# Reshaping a minibinder against a YheU family protein

The surface we are looking at belongs to a YheU family protein from Ferrimonas. It takes in the target's N-terminal strand, the helical stretch that follows, and a strand and loop from further along the chain. A 93-residue minibinder covers it, mainly with its first helix and first strand.

Target sequence: MLIDYATLKSTLDPDTLNNLCREFLIRQIGDEGFDHTDSAGLADGITKVQLALARGELVVEYSEAEESVAIRRREELVSLDQNGSCPV

Starting binder: SIERRALSLLRFLARNMIRLLLRNGMKKKSVSLRAYSIDDNGRPYTLHLKLSVELLDDGTIIVRAKYDVDGDGDWYTFEAVFKDGEPIEFVPN

Structure prediction before any mutation:
């Protein structure tokens, strides 16, 4: 289930939002195995993730099974554009 | 199944809004939100969600929630009344 990011942002405290972004970044680093990011680089990465969410390049998915949200790349999702003409 | 998914998301949002209100010393917050999903037949649908959370002085929490499928105007309305630390159990109203 995809959630509107702008409104979700208003329901989360800043620390929860930052943790969501940090979890996404850590998964990207762990998949690649060695990105030596210090705390300043992590904060810059969090800012970039939030900008990508605002631009719609990243999306938020709610999992009923996990009762939690996760940040996903738009291209990793099954498209809801069933008739080929308009994006959601 | 749509109701289960809608109430699951509404509980998640309510928990986060309660934390936000308690942390900031606020008493009430309301939001409107859209969610996009696919039903069990593979048909896409949109949820229009409305949620309010109120903290009373005695520690009682009131959550009022409703959703509408695809903007049809048929709102399904729920309420939960509980204390902090208790599960959120929605009752139709």
């Amino acid at each position: 289930m995809l959630i509107d990011y702008a409104t979700l942002k208003s329901t989360l405290d800043p620390d929860t939002l930052n943790n969501l972004c940090r979890e996404f970044l850590i998964r990207q680093i762990g998949d690649e195995g060695f990105d030596h990011t210090d705390s300043a680089g992590l904060a810059d990465g969090i800012t970039k993730v939030q900008l990508a969410l605002a631009r719609g390049e990243l999306v938020v998915e709610y999992s009923e099974a996990e009762e939690s949200v996760a940040i996903r790349r738009r291209e990793e999702l099954v498209s809801l554009d069933q008739n080929g003409s308009c994006p959601v | 199944s749509i109701e289960r998914r809608a109430l699951s998301l509404l509980r998640f949002l309510a928990r986060n809004m309660i934390r936000l209100l308690l942390r900031n010393g606020m008493k009430k917050k309301s939001v409107s939100l859209r969610a996009y999903s696919i039903d069990d037949n593979g048909r896409p649908y949109t949820l229009h969600l409305k949620l309010s959370v109120e903290l009373l002085d005695d520690g009682t929490i009131i959550v009022r929630a409703k959703y509408d499928v695809d903007g049809d105007g048929d709102w399904y309305t729920f309420e939960a009344v509980f204390k902090d630390g208790e599960p959120i159990e929605f009752v139709p109203n």

All structures and binding outcomes here come from computation, and none is measured.

At the start, the binder's helix lies across target Met1, Ile3 and Tyr62, with arginines reaching to nearby acidic residues. Its first strand pairs, backbone to backbone, with target Leu2 and Asp4. In each round we change the binder and compare it with the reference, the best design so far. Changes carry forward only when a variant becomes the new reference.

## Round 1: L33I + S37D

The L33I + S37D variant shows essentially unchanged predicted binding. Both positions are on the binder's first strand. Leu33 rests against target Ile3 and Thr7, whereas isoleucine, branching closer to the backbone, keeps only Thr7. Asp37 meets target Met1 just as serine does. The starting design remains our reference.

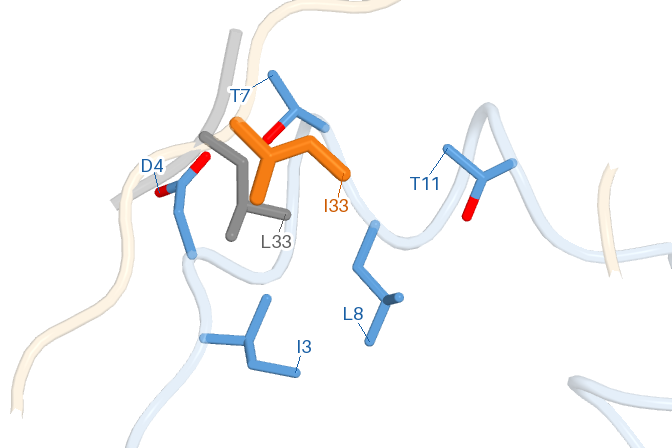
L33I beside target Ile3, Thr7 and Leu8, with the old side chain in gray, the new one in orange and target residues in blue. The close-ups each come from a single predicted structure, whose polar contacts are dashed; the text counts only contacts that most of the models share.

## Round 2: R34M + Y36V

R34M + Y36V is expected to leave binding about as it is. These binder positions pair with target Asp4 and Leu2 through backbone hydrogen bonds, which survive the new side chains. Val36 also takes over tyrosine's contact with target Leu2. That plausibly explains the tolerance, and the reference stays.

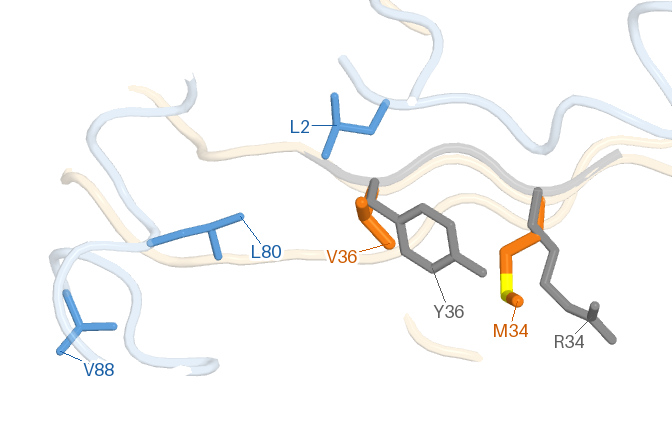
Y36V and R34M with target Leu2, Leu80 and Val88.

## Round 3: F12W + L20A

In the F12W + L20A variant, the modelled interaction with the target is strengthened. On the binder's helix, Phe12 contacts target Tyr62, Ser68 and Val69. Tryptophan gives up Ser68 but reaches target Leu8 and Leu12, bridging hydrophobic residues from distant parts of the chain. Ala20 only grazes target Asp13, where leucine made fuller contact.

Meanwhile, the backbones of binder Ser32 and Arg34 gain hydrogen bonds to target Thr11 and Thr7. The larger ring is an attractive explanation, though we cannot separate the two changes. Both enter the new reference.

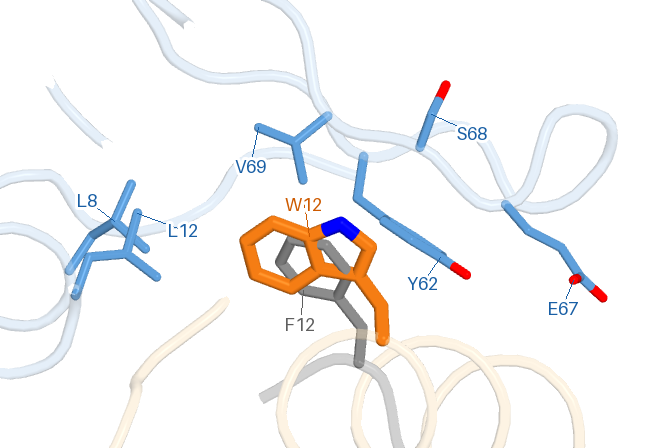
F12W among target Leu8, Leu12, Tyr62 and Val69.

## Round 4: R23F + N24T + L33I

Per the model, R23F + N24T + L33I probably lowers affinity. Binder Arg23, on the helix, forms salt bridges with target Asp13 and Asp15, which phenylalanine cannot replace. Thr24 loses a faint contact with target Asp13, and Ile33 keeps target Leu8 but releases Ile3 and Thr7. Since L33I was tolerated earlier, the lost charge pairing is my first suspect.

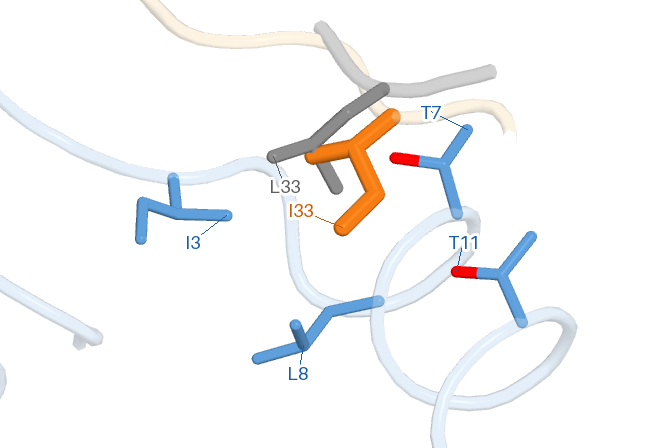
L33I with target Ile3, Thr7, Leu8 and Thr11.

## Round 5: R19S + L33W + L47F

Swapping in R19S + L33W + L47F is predicted to leave a much weaker binder. Ser19 loses arginine's slight contact with target Thr16, while Phe47, on the second strand, still meets target Met1. Trp33 keeps leucine's partners and adds target Thr11. Yet the hydrogen bonds from the binder's backbone to target Thr7 and Thr11 disappear, so the bulky ring may be displacing the strand.

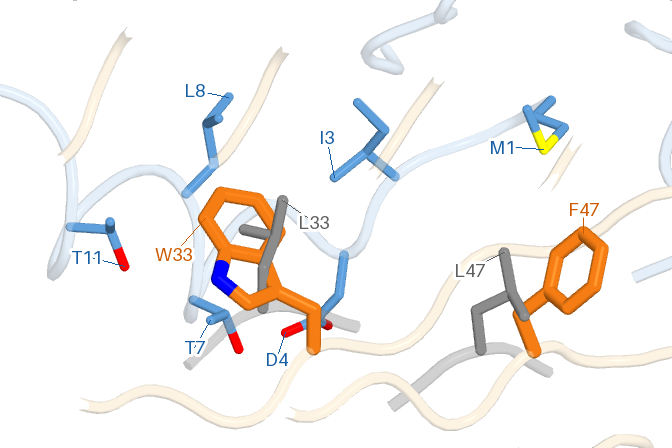
L33W and L47F with target Met1, Ile3, Thr7, Leu8 and Thr11.

## Round 6: W12H + L33S + S37W

The W12H + L33S + S37W variant engages the target far less strongly than the reference in the prediction. Binder His12 keeps target Tyr62 and hydrogen-bonds to the backbone of Glu67, but abandons Leu8, Leu12 and Val69. Ser33 trades its hydrophobic contacts for a hydrogen bond to target Thr7, and Trp37 stays against target Met1. The new polar bonds seem a poor exchange for the nonpolar coverage lost.

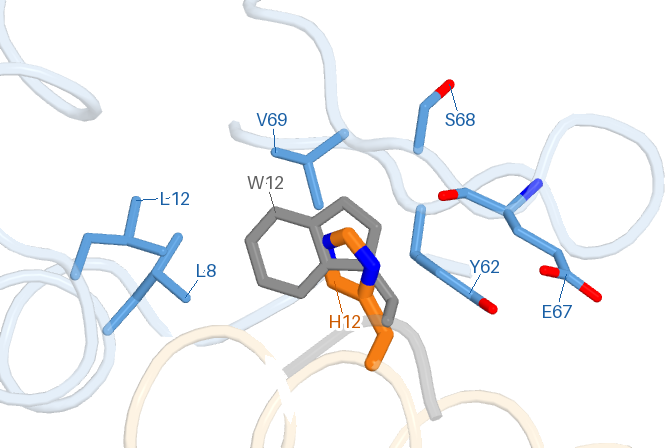
W12H with target Leu8, Leu12, Tyr62, Glu67 and Val69.

## Round 7: L33V + R34I + V53I

The L33V + R34I + V53I variant shows about the same computed binding. Binder Val33 shifts from target Ile3, Thr7 and Leu8 to Thr11. Ile34 gives up arginine's salt bridge with target Asp4, but keeps its backbone bonds and lies against Asp4 and Thr7. Position 53, on the second strand, has no lasting target contact either way. The salt bridge looks dispensable here, and we keep the reference.

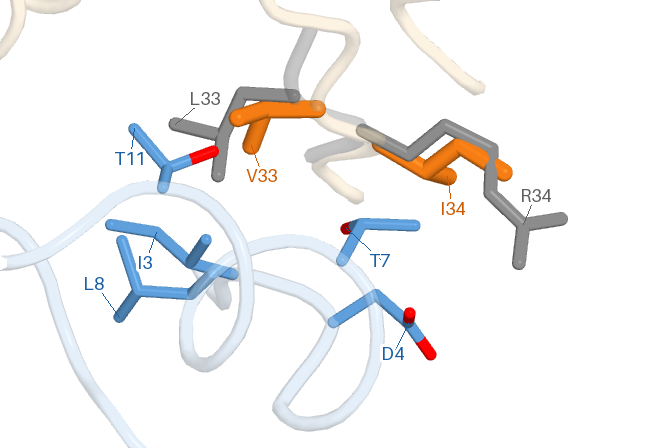
R34I and L33V with target Ile3, Asp4, Thr7, Leu8 and Thr11.

## Round 8: R5Y + V31S + L33F

R5Y + V31S + L33F is expected to weaken binding sharply. On the helix, Tyr5 keeps target Met1 and adds Glu64. On the strand, Ser31 adds a hydrogen bond to target Thr11, while Phe33 reaches Leu8 and Thr11 but loses Ile3 and Thr7. Binder Ser32's backbone bond and Arg15's salt bridge to target Glu67 also go. Again, an aromatic residue at 33 may fit poorly.

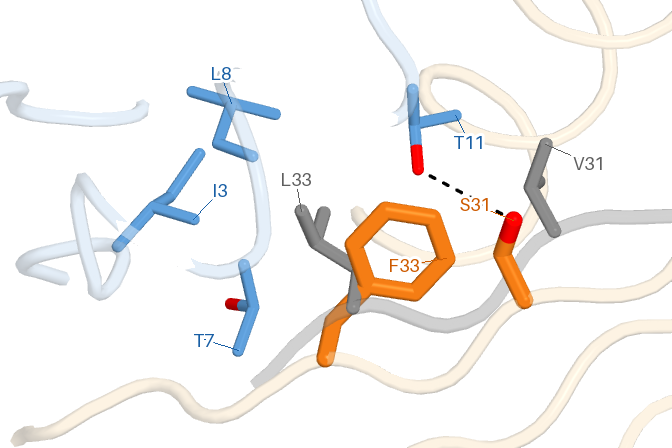
L33F and V31S with target Ile3, Thr7, Leu8 and Thr11.

## Round 9: R5K + N24E + Y36D

In the R5K + N24E + Y36D variant, the predicted interaction is greatly weakened. Binder Lys5 still meets target Met1, and Glu24 loses the glancing contact with target Asp13. In this reference, Tyr36 covers target Leu2 and Asp4 and hydrogen-bonds to the latter, while aspartate retains only the backbone pairing. Both new carboxylates sit near target aspartates, so repulsion may compound the lost contacts.

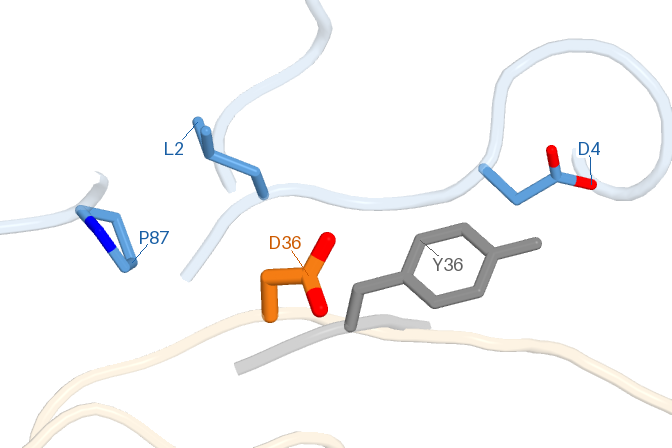
Y36D with target Leu2, Asp4 and Pro87.

## Round 10: R5I + S8N + R15N

Per the model, R5I + S8N + R15N probably reduces affinity. All three are on the binder's helix, and Ile5 preserves the contact with target Met1. Ser8 hydrogen-bonds to target Tyr62 through both backbone and side chain, and asparagine exchanges those bonds for one to Glu64. Asn15 loses the salt bridge with target Glu67. Either polar loss could contribute.

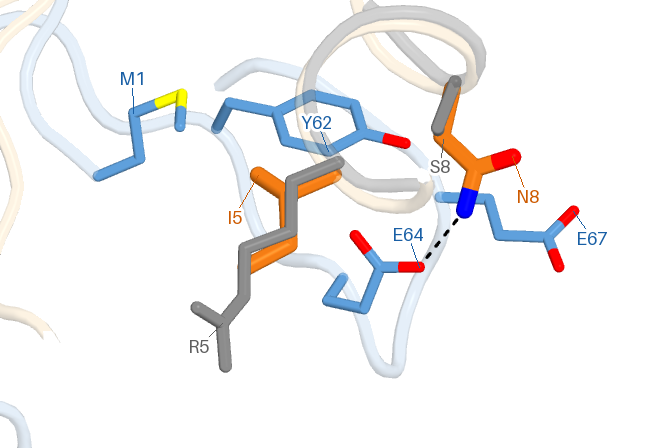
S8N and R5I with target Met1, Tyr62, Glu64 and Glu67.

## Round 11: L9F + R34I + A35L

Swapping in L9F + R34I + A35L gives a weaker binder in the model. Leu9, on the helix, sits among target Met1, Ile3 and Tyr62, and phenylalanine loses Met1. On the strand, Leu35 adds target Ile3 to alanine's contact with Met1, while Ile34 keeps only its backbone pairing with Asp4. R34I was tolerated before, so I suspect crowding from the larger residues at 9 and 35.

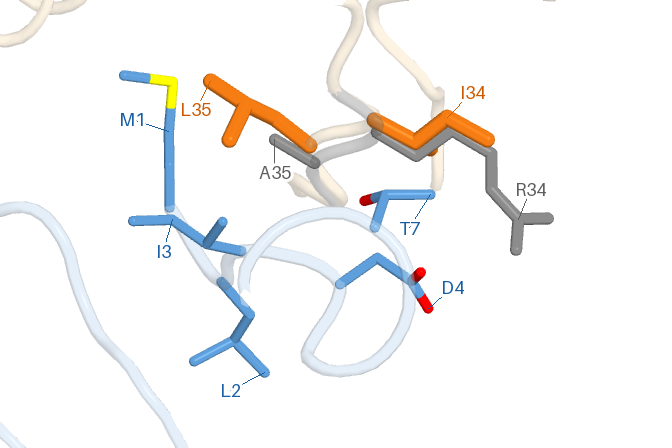
R34I and A35L with target Met1, Ile3, Asp4 and Thr7.

## Round 12: L33V + S37D

The L33V + S37D variant is predicted to engage the target about as strongly as the reference. Binder Val33 again moves to target Thr11, and Asp37 keeps target Met1. Binder Lys29 gains a hydrogen bond to the backbone of target Thr11, perhaps offsetting the lost contacts. A smaller aliphatic side chain appears acceptable at 33, but the reference stands.

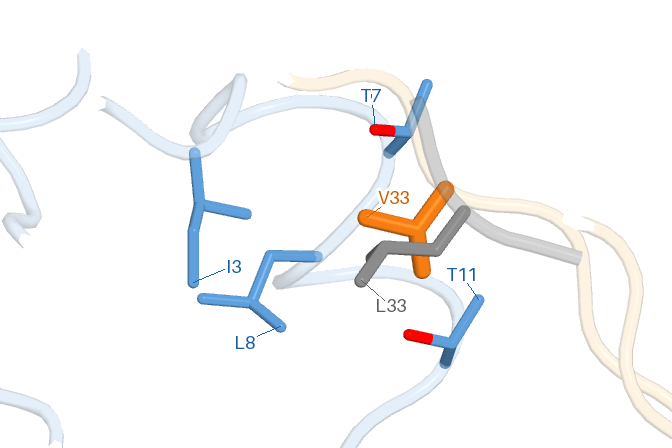
L33V with target Ile3, Thr7, Leu8 and Thr11.

## Round 13: L9Y + Y36E

The L9Y + Y36E variant shows much poorer predicted binding. Binder Tyr9 has the same partners as leucine, target Met1, Ile3 and Tyr62, although its polar ring may suit them less well. Glu36 keeps the backbone pairing with target Leu2 but loses tyrosine's side-chain contacts. As in round 9, an acid near target Asp4 is a plausible liability.

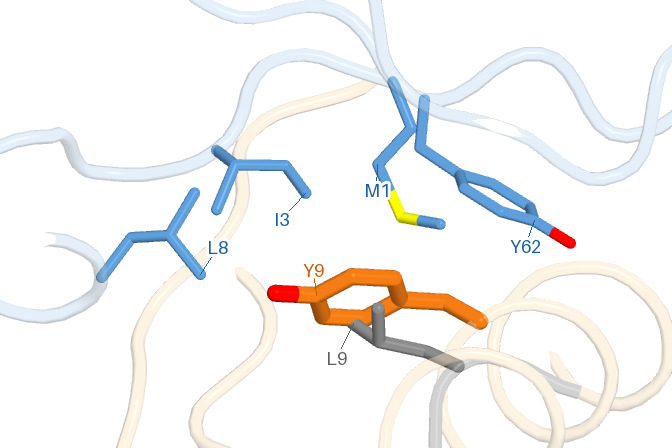
L9Y among target Met1, Ile3, Leu8 and Tyr62.

## Round 14: L9R + R15Y + L33Y

L9R + R15Y + L33Y is expected to weaken binding severely. The model cannot place this binder reliably, so we can reason only from the old contacts. Arg9 would put a charge among target Met1, Ile3 and Tyr62. Tyr15 cannot form the salt bridge with target Glu67, and Tyr33 brings another ring to the site by target Ile3, Thr7 and Leu8.

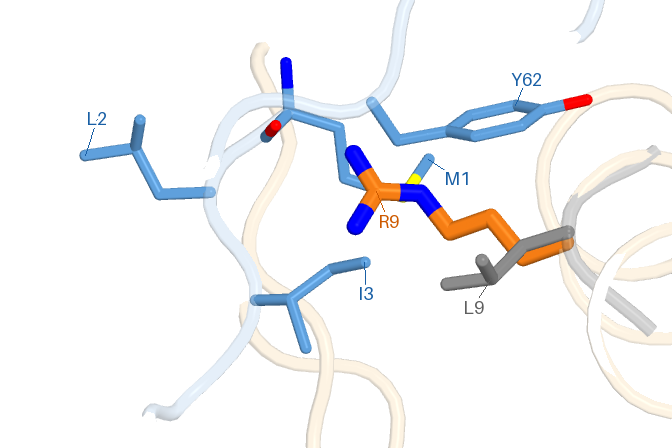
L9R with target Met1, Leu2, Ile3 and Tyr62, with the variant laid onto the reference's pose.

## Round 15: R4Q + S8Y + R34H

In the R4Q + S8Y + R34H variant, the computed interaction is weakened. Binder Gln4 loses the salt bridge with target Glu64, though Arg5 picks it up. Tyr8 touches target Tyr62 without serine's hydrogen bonds. His34 keeps its backbone bonds but loses the salt bridge with target Asp4, and binder Arg15 releases target Glu67. The echo of round 10 suggests that Ser8's bonds matter.

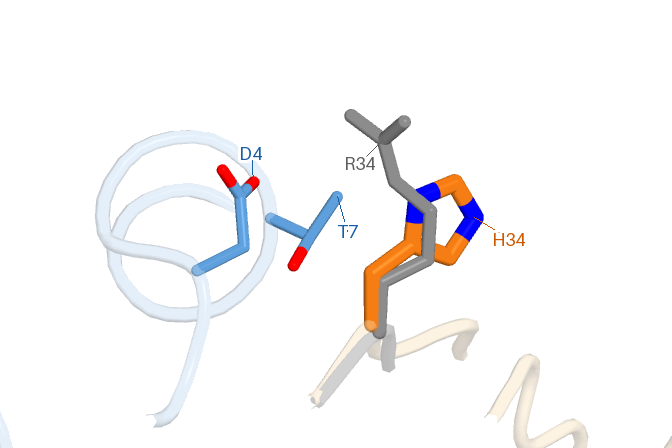
R34H with target Asp4 and Thr7.

## Round 16: R15V + N16D + R34N

Per the model, R15V + N16D + R34N probably does little to affinity. Binder Val15 and Asn34 give up salt bridges with target Glu67 and Asp4, although Asn34 keeps its backbone bonds. On the helix, Asp16 turns asparagine's faint contacts with target Leu12 and Thr16 into firm ones, and hydrogen-bonds to Thr16 and the backbone of Asp13. These gains may balance the losses. The reference stays.

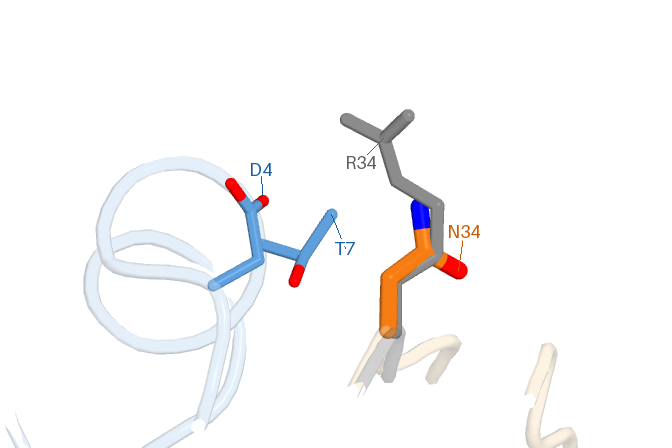
R34N with target Asp4 and Thr7.

## Round 17: R5A + S30T + S32P

Swapping in R5A + S30T + S32P yields a stronger predicted binder. Ala5 only brushes target Met1 and Glu64, position 30 stays clear of the target, and Pro32 keeps serine's backbone bond to target Thr11. Binder Asn16 gains contact with target Leu12, but the contacts do not really explain the improvement. Proline may steady the strand, and alanine the helix. All three changes enter the new reference.

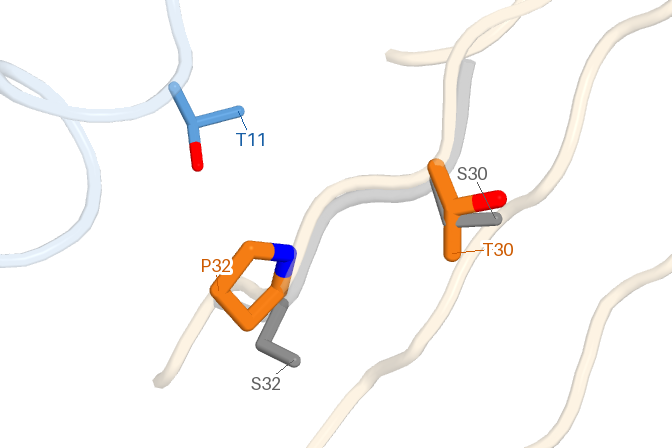
S32P and S30T with target Thr11.

## Round 18: L9I + L13F + R15L

The L9I + L13F + R15L variant engages the target less strongly than the reference in the model. Binder Ile9 keeps leucine's partners, and Leu15 loses the salt bridge with target Glu67. Leu13 hardly reaches the target, whereas Phe13 extends from the helix to target Ile3, Leu8 and Leu12. Binder Trp12 then loses target Leu8, and Pro32 its bond to target Thr11. The new ring may be competing with tryptophan for space.

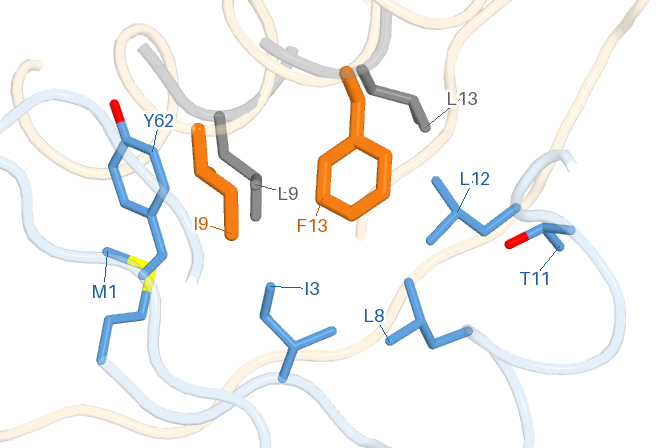
L9I and L13F with target Met1, Ile3, Leu8, Leu12 and Tyr62.

## Round 19: A35I + Y45V

The A35I + Y45V variant shows far poorer computed binding. Binder Ile35 adds target Ile3, as leucine did, while Val45, on the second strand, loses tyrosine's light contact with target Met1. Further away, binder Trp12 releases target Leu8, and Arg15 releases target Glu67. Extra bulk at 35 may shift the whole binder, though losing Tyr45 could also matter.

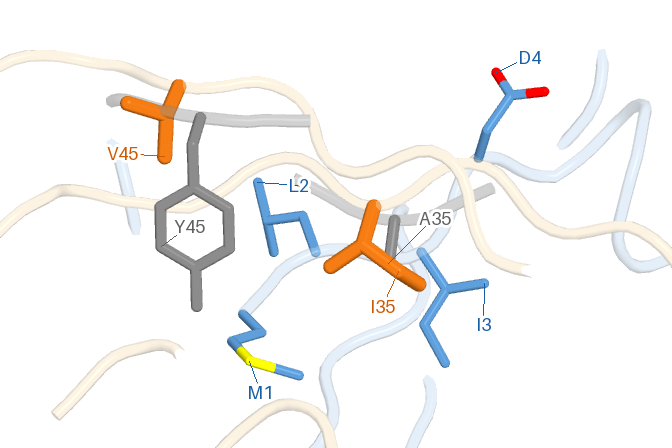
A35I and Y45V with target Met1, Leu2, Ile3 and Asp4.

## What this target wants from a binder

The best design is the reference from round 17, carrying R5A + F12W + L20A + S30T + S32P. Its predicted binding is far better than the starting design's, and its interface is modelled with confidence.

Final binder: SIERAALSLLRWLARNMIRALLRNGMKKKTVPLRAYSIDDNGRPYTLHLKLSVELLDDGTIIVRAKYDVDGDGDWYTFEAVFKDGEPIEFVPN

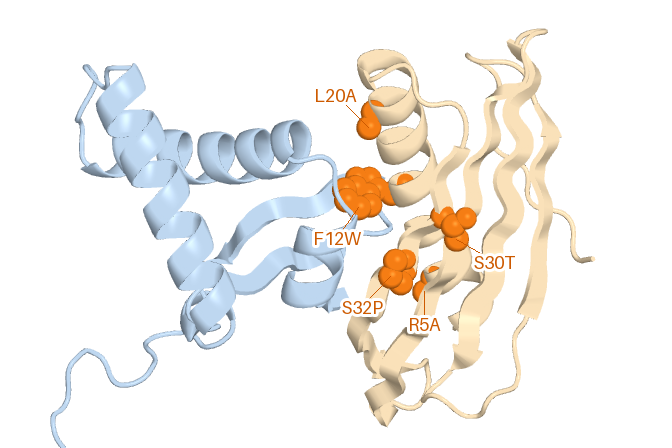
The final complex, with the target in pale blue, the binder in pale orange and side chains that differ from the start as orange spheres.

Because the changes came in groups, our lessons for individual positions are inferences. On the binder's helix, the predictions favor tryptophan at 12, spanning target Leu8, Leu12, Tyr62 and Val69. They favor leucine at 9, against target Met1, Ile3 and Tyr62, and serine at 8, hydrogen-bonded to that tyrosine. Binder Arg4, Arg15 and Arg23 pair with target Glu64, Glu67 and Asp13, although Arg15 can go when Asp16 and Asn34 come with the change.

On the binder's strand, the predictions favor intact backbone bonds from positions 32, 34 and 36 to target Thr11, Thr7, Asp4 and Leu2. Proline suits 32, and 34 accepts varied side chains. Position 33 does best with leucine, isoleucine or valine, 35 with alanine, and 36 with tyrosine or, in the starting design, valine.

The predictions argue against aromatic residues or serine at binder position 33, acids at 36, larger residues at 8 and 35, and rings or a positive charge at 9. Several variants add contacts and still lose predicted affinity, so the favored side chain is one that fits while leaving its neighbours' contacts in place.